User: Which surface does my nanobody cover on its target, a bacterial GIY-YIG domain-containing protein?

Target: MHFAYMVRCSDNSLYSGYTKGNGPEKRIEMHNRGIGSKYTRARLPVKLVYFEKFQSKSEAMKREYAFKKLNKKQKEKLVKEFGME

Starting nanobody: QVQLVESGGGLVQPGGSLRLSCVDSRSISSVIQINWYRQAPGKERELVAALYGRSITYYADSVKGRFTISRDNAKNTVYLQMRDLKPEDTAVYYCNLQYRYSYGEDPWGQGTQVTVSS

Computed backbone of the complex, before any changes:
């Protein structure tokens, strides 16, 4: 499966990303080990708060790109309604 | 086994309306994302509507203003209300439900045929 996800960073910001596998948790572990991205490495720890599943990489990456166009209020609403936090 | 069942399709004239339903054997209270796809013969499956959580919606440009996605948790049912139907809306329609804590592939039903012709 392919995932478009959001993590909560230590500064309360949201970071969106893409990953493939049996769940987004391995990617979150990589972020928290400091080998995920420059953005999250400066803002550890990070916590998974949102994800969507896709059968294709193309669909997941298109959705991840769409997350980057959302404003903070829109992303926070998605996270709140998802209920992982 | 979990079973998704789509229904409510049929033959309608252009300008007509249909309400599609999707029922799951499981409670839908933990469903966090609802998707309606369609697939016409010889075409790739396309997402036409989605509901994220309770209130955040997406509609493809081709159906915006004509289709409305909704859910009724008490009836364990998801809906796609289609109005002002056009021949281009002719397809098999599928629902897809994402449960909050599921990482695996979600099951698909057989779909429901919608045919719009004079």
């Amino acid at each position: 499966m392919h995932f478009a996800y959001m993590v909560r960073c230590s500064d309360n910001s949201l970071y969106s990303g893409y990953t493939k596998g049996n769940g987004p948790e391995k990617r979150i572990e990589m972020h928290n080990r400091g080998i995920g991205s420059k953005y999250t490495r400066a803002r550890l720890p990070v916590k998974l708060v949102y994800f969507e599943k896709f059968q294709s990489k193309s669909e997941a990456m298109k959705r991840e790109y769409a997350f980057k166009k959302l404003n903070k209020k829109q992303k926070e609403k998605l996270v709140k309604e998802f209920g992982m936090e | 086994q979990v079973q998704l069942v789509e229904s409510g399709g049929g033959l309608v004239q252009p300008g007509g309306s249909l309400r599609l339903s999707c029922v799951d054997s499981r409670s839908i209270s933990s469903v966090i994302q609802i998707n309606w796809y369609r697939q016409a013969p010889g075409k790739e499956r396309e997402l036409v509507a989605a509901l994220y959580g309770r209130s955040i919606t997406y509609y493809a440009d081709s159906v915006k203003g004509r289709f409305t996605i909704s859910r009724d948790n008490a009836k364990n049912t998801v809906y796609l209300q289609m109005r002002d139907l056009k021949p281009e809306d002719t397809a098999v329609y599928y629902c897809n439900l994402q449960y909050r804590y599921s990482y695996g592939e979600d099951p698909w039903g057989q779909g429901t045929q919608v045919t719009v012709s004079s």

Advisor: It covers a strand around target F51 to K53 and nearby helices bearing E25, R63, E81 and F82. Numbering runs sequentially along each chain, without an antibody scheme. The structures and binding outcomes are all predictions, with no measurements behind them.

User: Briefly, how do I32M and R100F together change binding?

Advisor: They sharply erode predicted binding. In the starting design, CDR1's I32 rests against target F82, while CDR3's R100 hydrogen-bonds to that residue's backbone. A phenylalanine side chain cannot make that bond, but the variant has no reliable pose, and either substitution could be responsible.

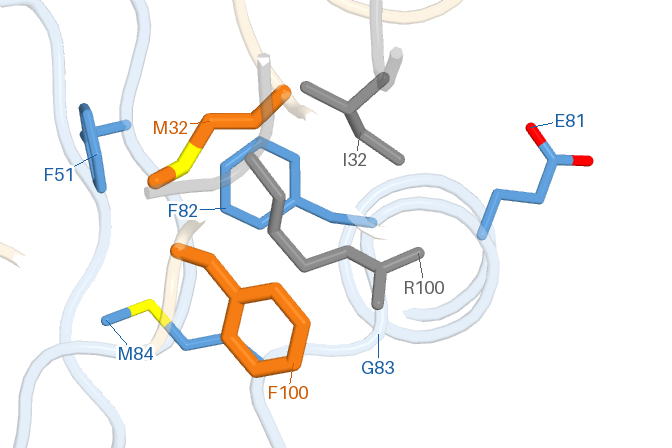
I32M and R100F near target F51, F82 and G83, with old side chains gray, new ones orange and target residues blue. In every panel, a dashed line is a polar contact in that particular model; the text follows the consensus of the predictions, so the two can differ.

User: If we introduce Y101L and E105K, should we expect improvement?

Advisor: No, expect a decline. Binder Y101 only grazes target G83, while E105 touches target M1 and hydrogen-bonds to Q55. Reversing the charge near target K53 may be unfavorable, though the new placement is uncertain and neither substitution is isolated.

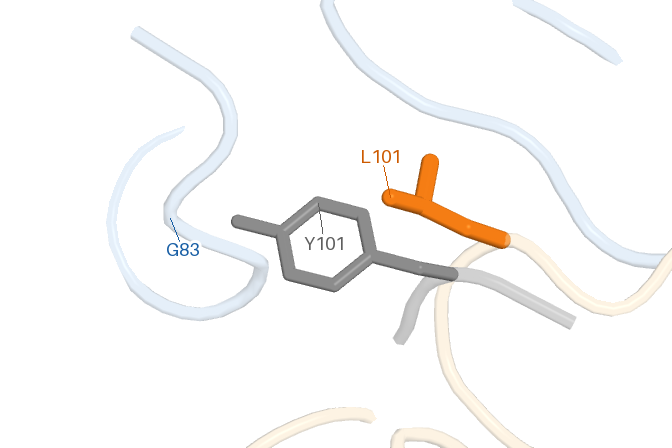
Y101L beside target G83.

User: Would G104S make binding worse or better?

Advisor: Neither, in the predictions, so the starting design remains the current lead. Glycine and serine both hydrogen-bond to target K53 through their backbone, which may explain the tolerance.

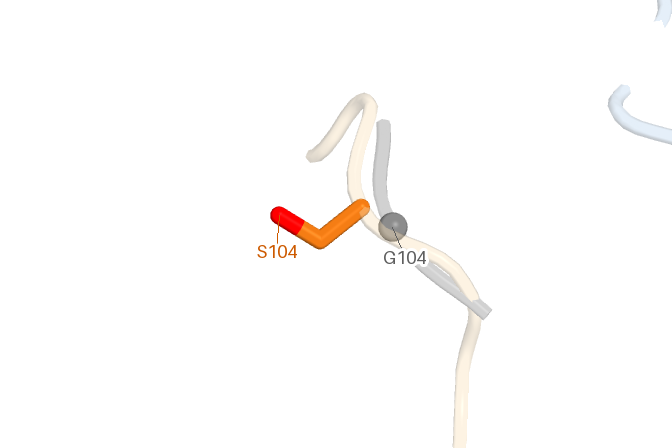
G104S, with no target residue close enough to show.

User: If we make Y103L, do we lose affinity?

Advisor: Yes, predicted affinity falls. Binder Y103 nestles among target F3, G23, P24, E25 and F51, hydrogen-bonding to E25. Leucine cannot be placed reliably; it is hydrophobic, but lacks the flat ring and hydroxyl that seem to suit this site.

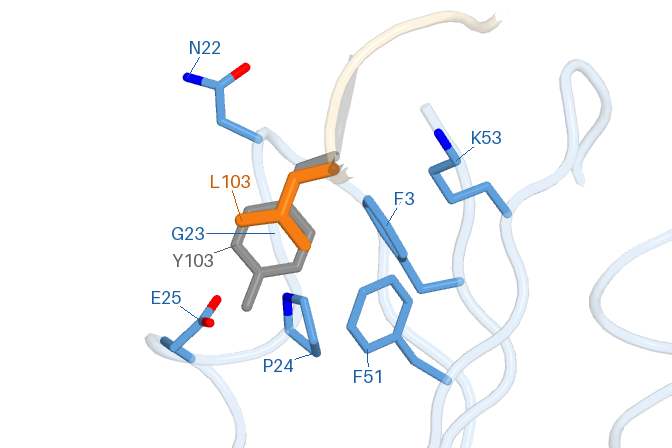
Y103L among target F3, P24, E25 and F51.

User: Do G53L and G104N together impair binding?

Advisor: Yes, modelled binding is severely impaired. CDR2's G53 brushes target E81, and binder G104 bonds to target K53. Replacing glycines could crowd the interface or strain the loops, but this step yields no dependable structure to check.

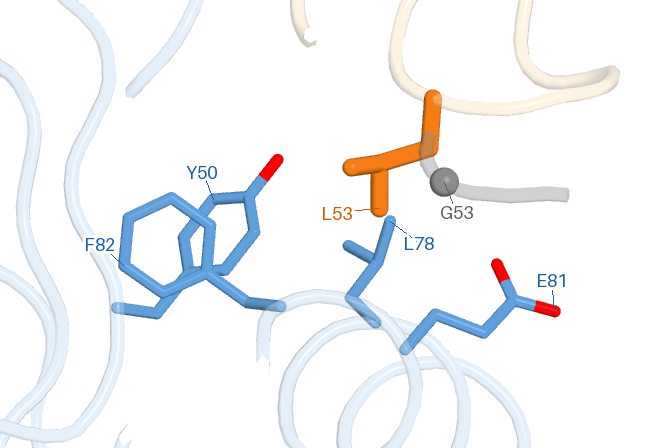
G53L near target Y50, L78, E81 and F82.

User: Does Y103N loosen the binder's hold?

Advisor: Yes, the predicted hold is greatly reduced, with no clear pose. Asparagine can form hydrogen bonds, but is probably too short to replace a ring lying against target F3 and F51.

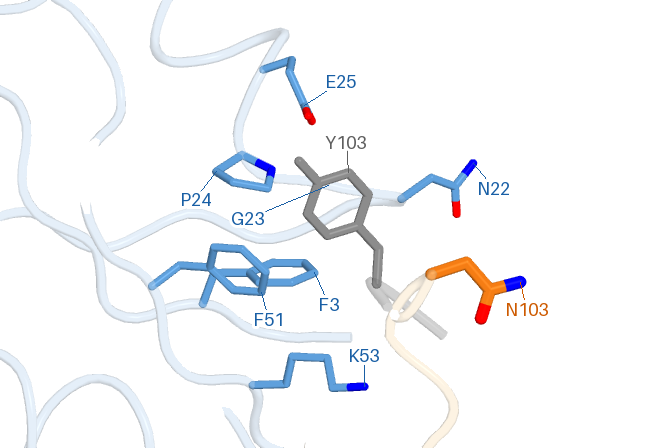
Y103N laid onto the earlier design's pose, near target F3, E25 and F51.

User: What does Y103D do to binding?

Advisor: It badly erodes computed binding. The new contacts are uncertain, but aspartate gives up the ring and could bring a repelling charge toward target E25.

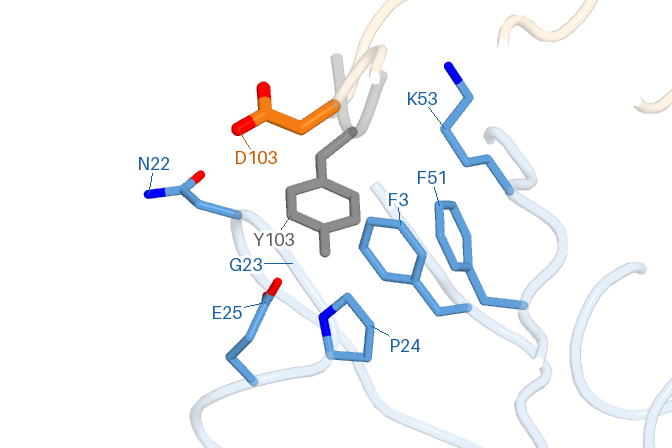
Y103D overlaid on the earlier design's pose, beside target P24, E25 and F51.

User: Should we expect improvement from I32L with Y103H?

Advisor: No, expect a steep decline. Leucine reshapes the side chain facing target F82, and histidine offers a smaller, more polar ring to target F3 and F51. No trustworthy pose emerges, and the two effects cannot be separated.

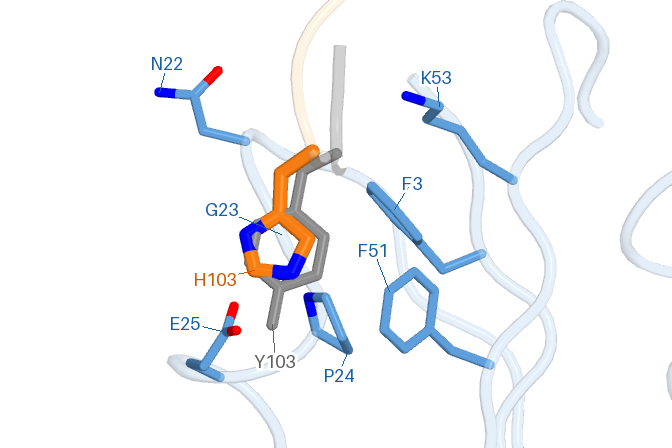
Y103H among target F3, P24, E25 and F51.

User: Would I56D with Y99D make the binder worse or better?

Advisor: Better, as modelled, and this becomes the current lead. CDR2's I56 lies against target K77, L78 and E81, whereas D56 forms a salt bridge with target R63. Binder position 99 goes from no steady contact to skimming target F51.

Binder R54 and R100 also gain packing on target E81 and F82 respectively, while binder Y52 leaves target L78 and binder S55 loses its bonds to E81. The charge pairing plausibly helps, but this step cannot divide the credit.

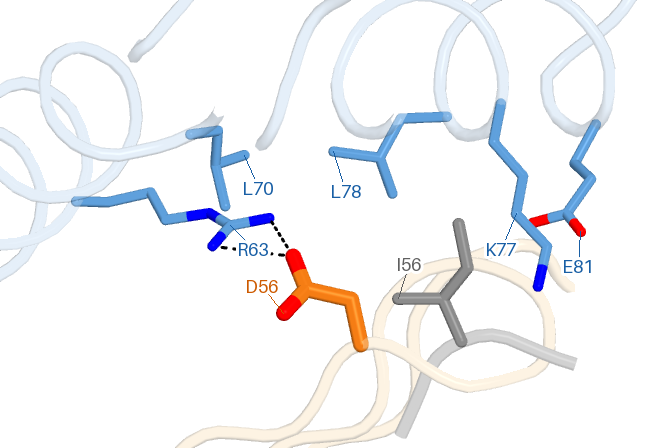
I56D near target R63, K77, L78 and E81.

User: If we make D56E, do we lose affinity?

Advisor: No, predicted affinity is kept. The longer glutamate preserves the bridge to target R63 and also touches L78, suggesting that charge matters more than reach. The current lead retains D56.

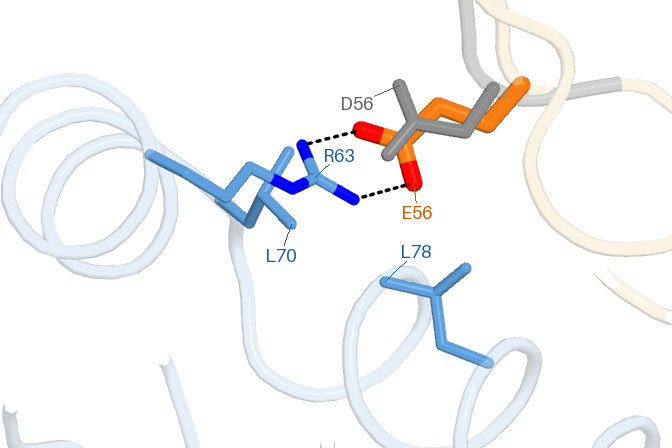
D56E beside target R63, L70 and L78.

User: Does Y103P impair binding?

Advisor: Yes, expected binding is heavily impaired, leaving the pose unresolved. Proline removes the tyrosine ring, which in the current lead also touches target N22, and may distort CDR3's backbone.

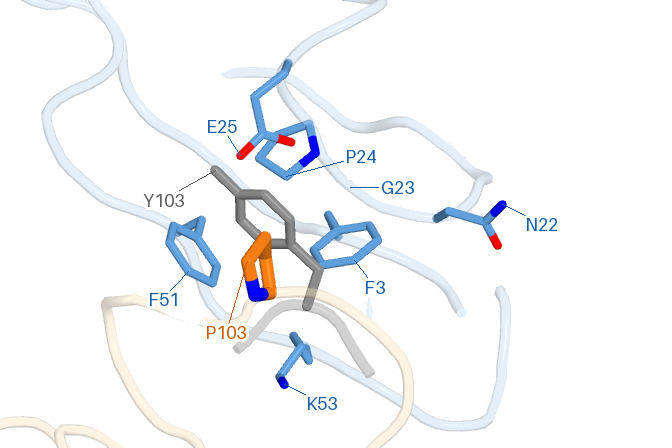
Y103P near target F3, N22, E25 and F51.

User: Does R54F weaken the hold on the target?

Advisor: No, the computed hold is essentially unaffected. Either CDR2 residue leans on target E81 and bonds to it through the binder's backbone, so the positive charge seems dispensable. Binder E105 gains packing against target M1, but the current lead keeps R54.

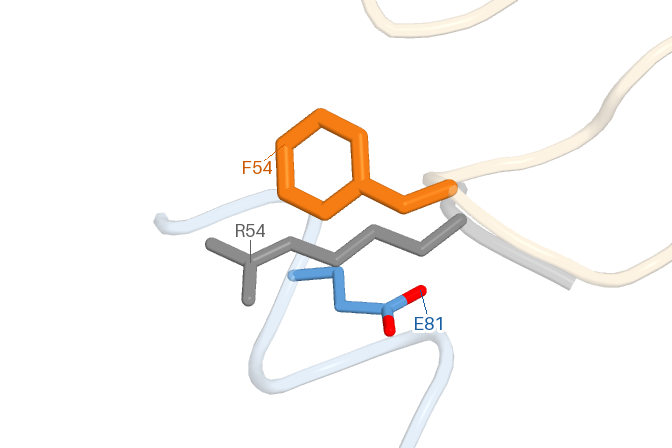
R54F beside target E81.

User: How do S55Y and Y103F together change binding?

Advisor: They erode predicted binding. Binder S55 hydrogen-bonds to target K77, which Y55 hardly reaches. Binder F103 keeps most of the ring contacts, trading target N22 for L48, but has no hydroxyl for target E25. Either lost bond could matter.

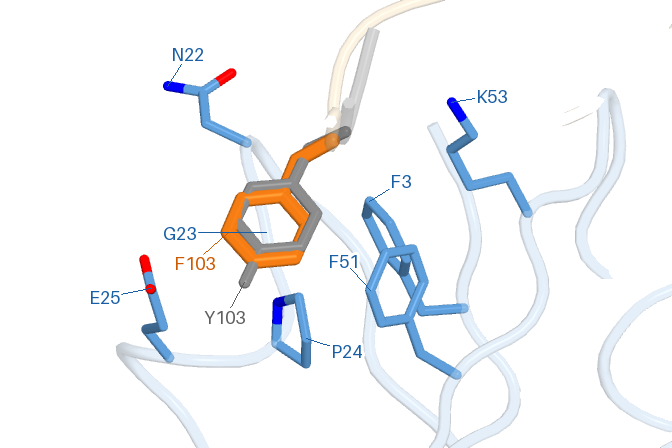
Y103F among target F3, P24, E25 and F51.

User: If we introduce E105Y, should the binder improve?

Advisor: Yes, improvement is expected, and Y105 joins the current lead. The glutamate by now only brushes target M1 and Q55, while tyrosine lies against M1, K53, F54 and Q55. Its broad ring probably covers this patch better. Hydrogen bonds also appear from framework Y37 to target E59, and from binder D99's backbone to target K53.

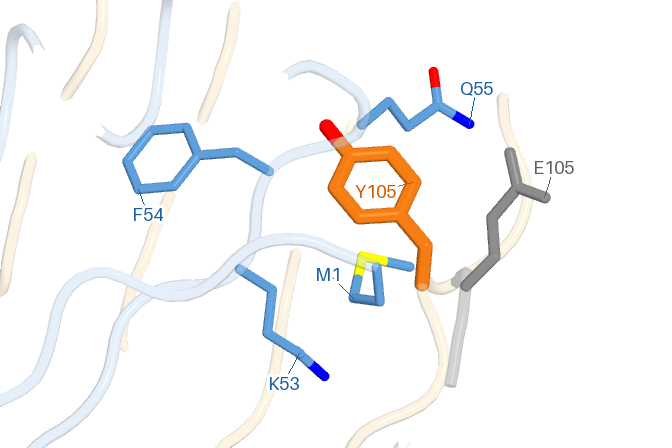
E105Y beside target M1, K53, F54 and Q55.

User: Would Y103V bind worse or better?

Advisor: Far worse, by prediction, with no settled placement. Short, branched valine probably cannot span the site from target F51 to E25, and it offers no hydroxyl.

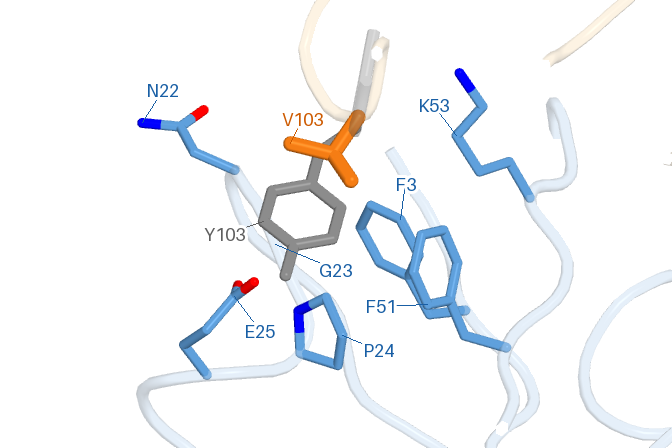
Y103V near target F3, P24, E25 and F51.

User: Do we lose affinity with I32T?

Advisor: No, we gain predicted affinity, and T32 is carried forward. Both side chains touch target F82, and binder R100 now also rests on target F51. The smaller, more polar threonine may let R100 settle, though its own contacts do not explain the gain.

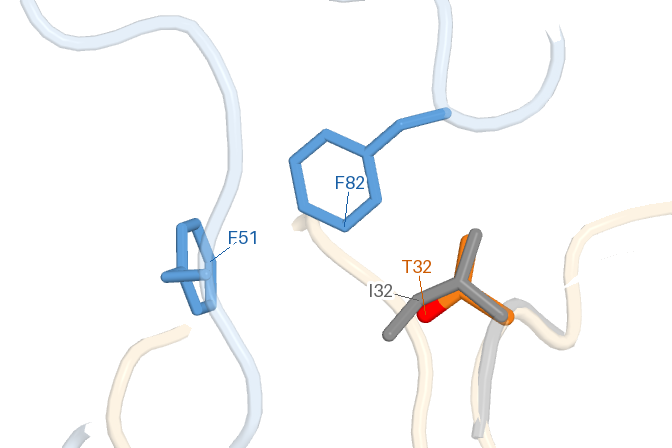
I32T beside target F51 and F82.

User: Does Y52L impair binding?

Advisor: Yes, modelled binding suffers greatly, although leucine, like tyrosine, contacts target E52 and R63. Elsewhere, framework Y37 switches from target E59 to Q55, and framework L47 meets target F54. Binder D99 loses its bond to target K53, and R100 its packing on target F51. This CDR2 ring may therefore help orient the whole binder.

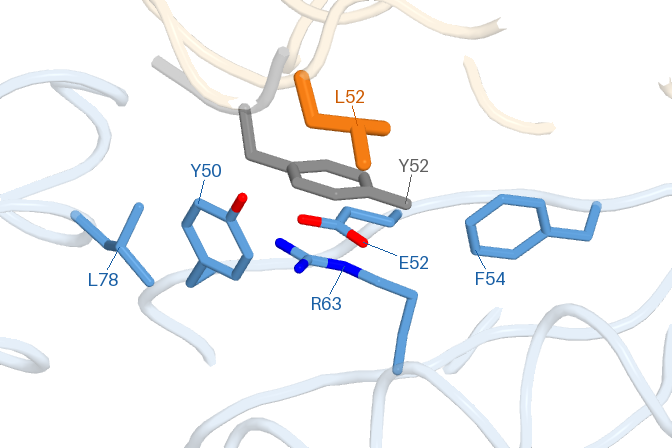
Y52L near target Y50, E52, F54 and R63.

User: Does D99V reduce the binder's hold?

Advisor: Yes, the expected hold is much weaker. The backbone bond to target K53 disappears, as does binder R100's contact with target F51. Valine has the same backbone atoms, so its branched, nonpolar side chain may be altering the loop's shape.

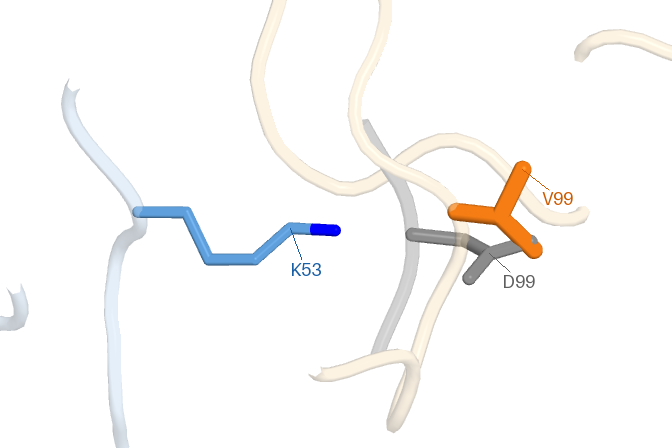
D99V beside target K53.

User: How does D99N change binding?

Advisor: It leaves predicted binding about as is, and D99 stays. Asparagine preserves the backbone bond to target K53, suggesting that a small polar shape matters more here than charge.

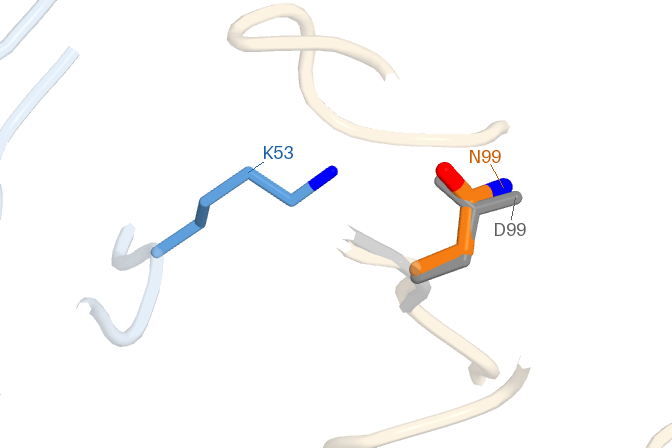
D99N beside target K53.

User: Which design comes out best overall?

Advisor: The one carrying I32T, I56D, Y99D and E105Y. It is predicted to bind far better than the start, with a confidently modelled interface.

Final nanobody: QVQLVESGGGLVQPGGSLRLSCVDSRSISSVTQINWYRQAPGKERELVAALYGRSDTYYADSVKGRFTISRDNAKNTVYLQMRDLKPEDTAVYYCNLQDRYSYGYDPWGQGTQVTVSS

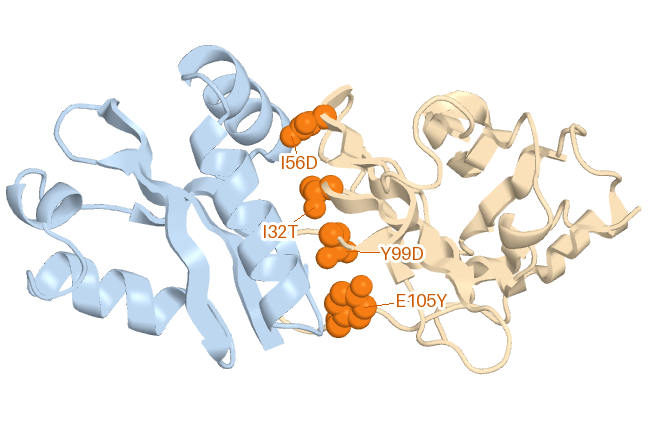
The final complex, with the target pale blue, the binder pale orange and side chains that differ from the start as orange spheres.

User: What does this target want from a binder?

Advisor: The predictions favor tyrosine at three binder positions: 103, packing against target F3, P24 and F51 while bonding to E25; 105, covering target M1 and K53 to Q55; and 52, against target E52 and R63. They also favor an acidic residue at binder 56 facing target R63, and threonine at binder 32 beside target F82.

Target K53 is a hub for backbone bonds from binder 99, 102 and 104, with aspartate or asparagine suiting 99. The favored design also keeps binder R100 against target F51 and F82, and binder S55 bonded to target K77, though neither is substituted alone. There is room for phenylalanine at binder 54 or serine at 104.

The predictions argue against leucine at binder 52, valine at 99 and, most consistently, giving up the tyrosine at 103.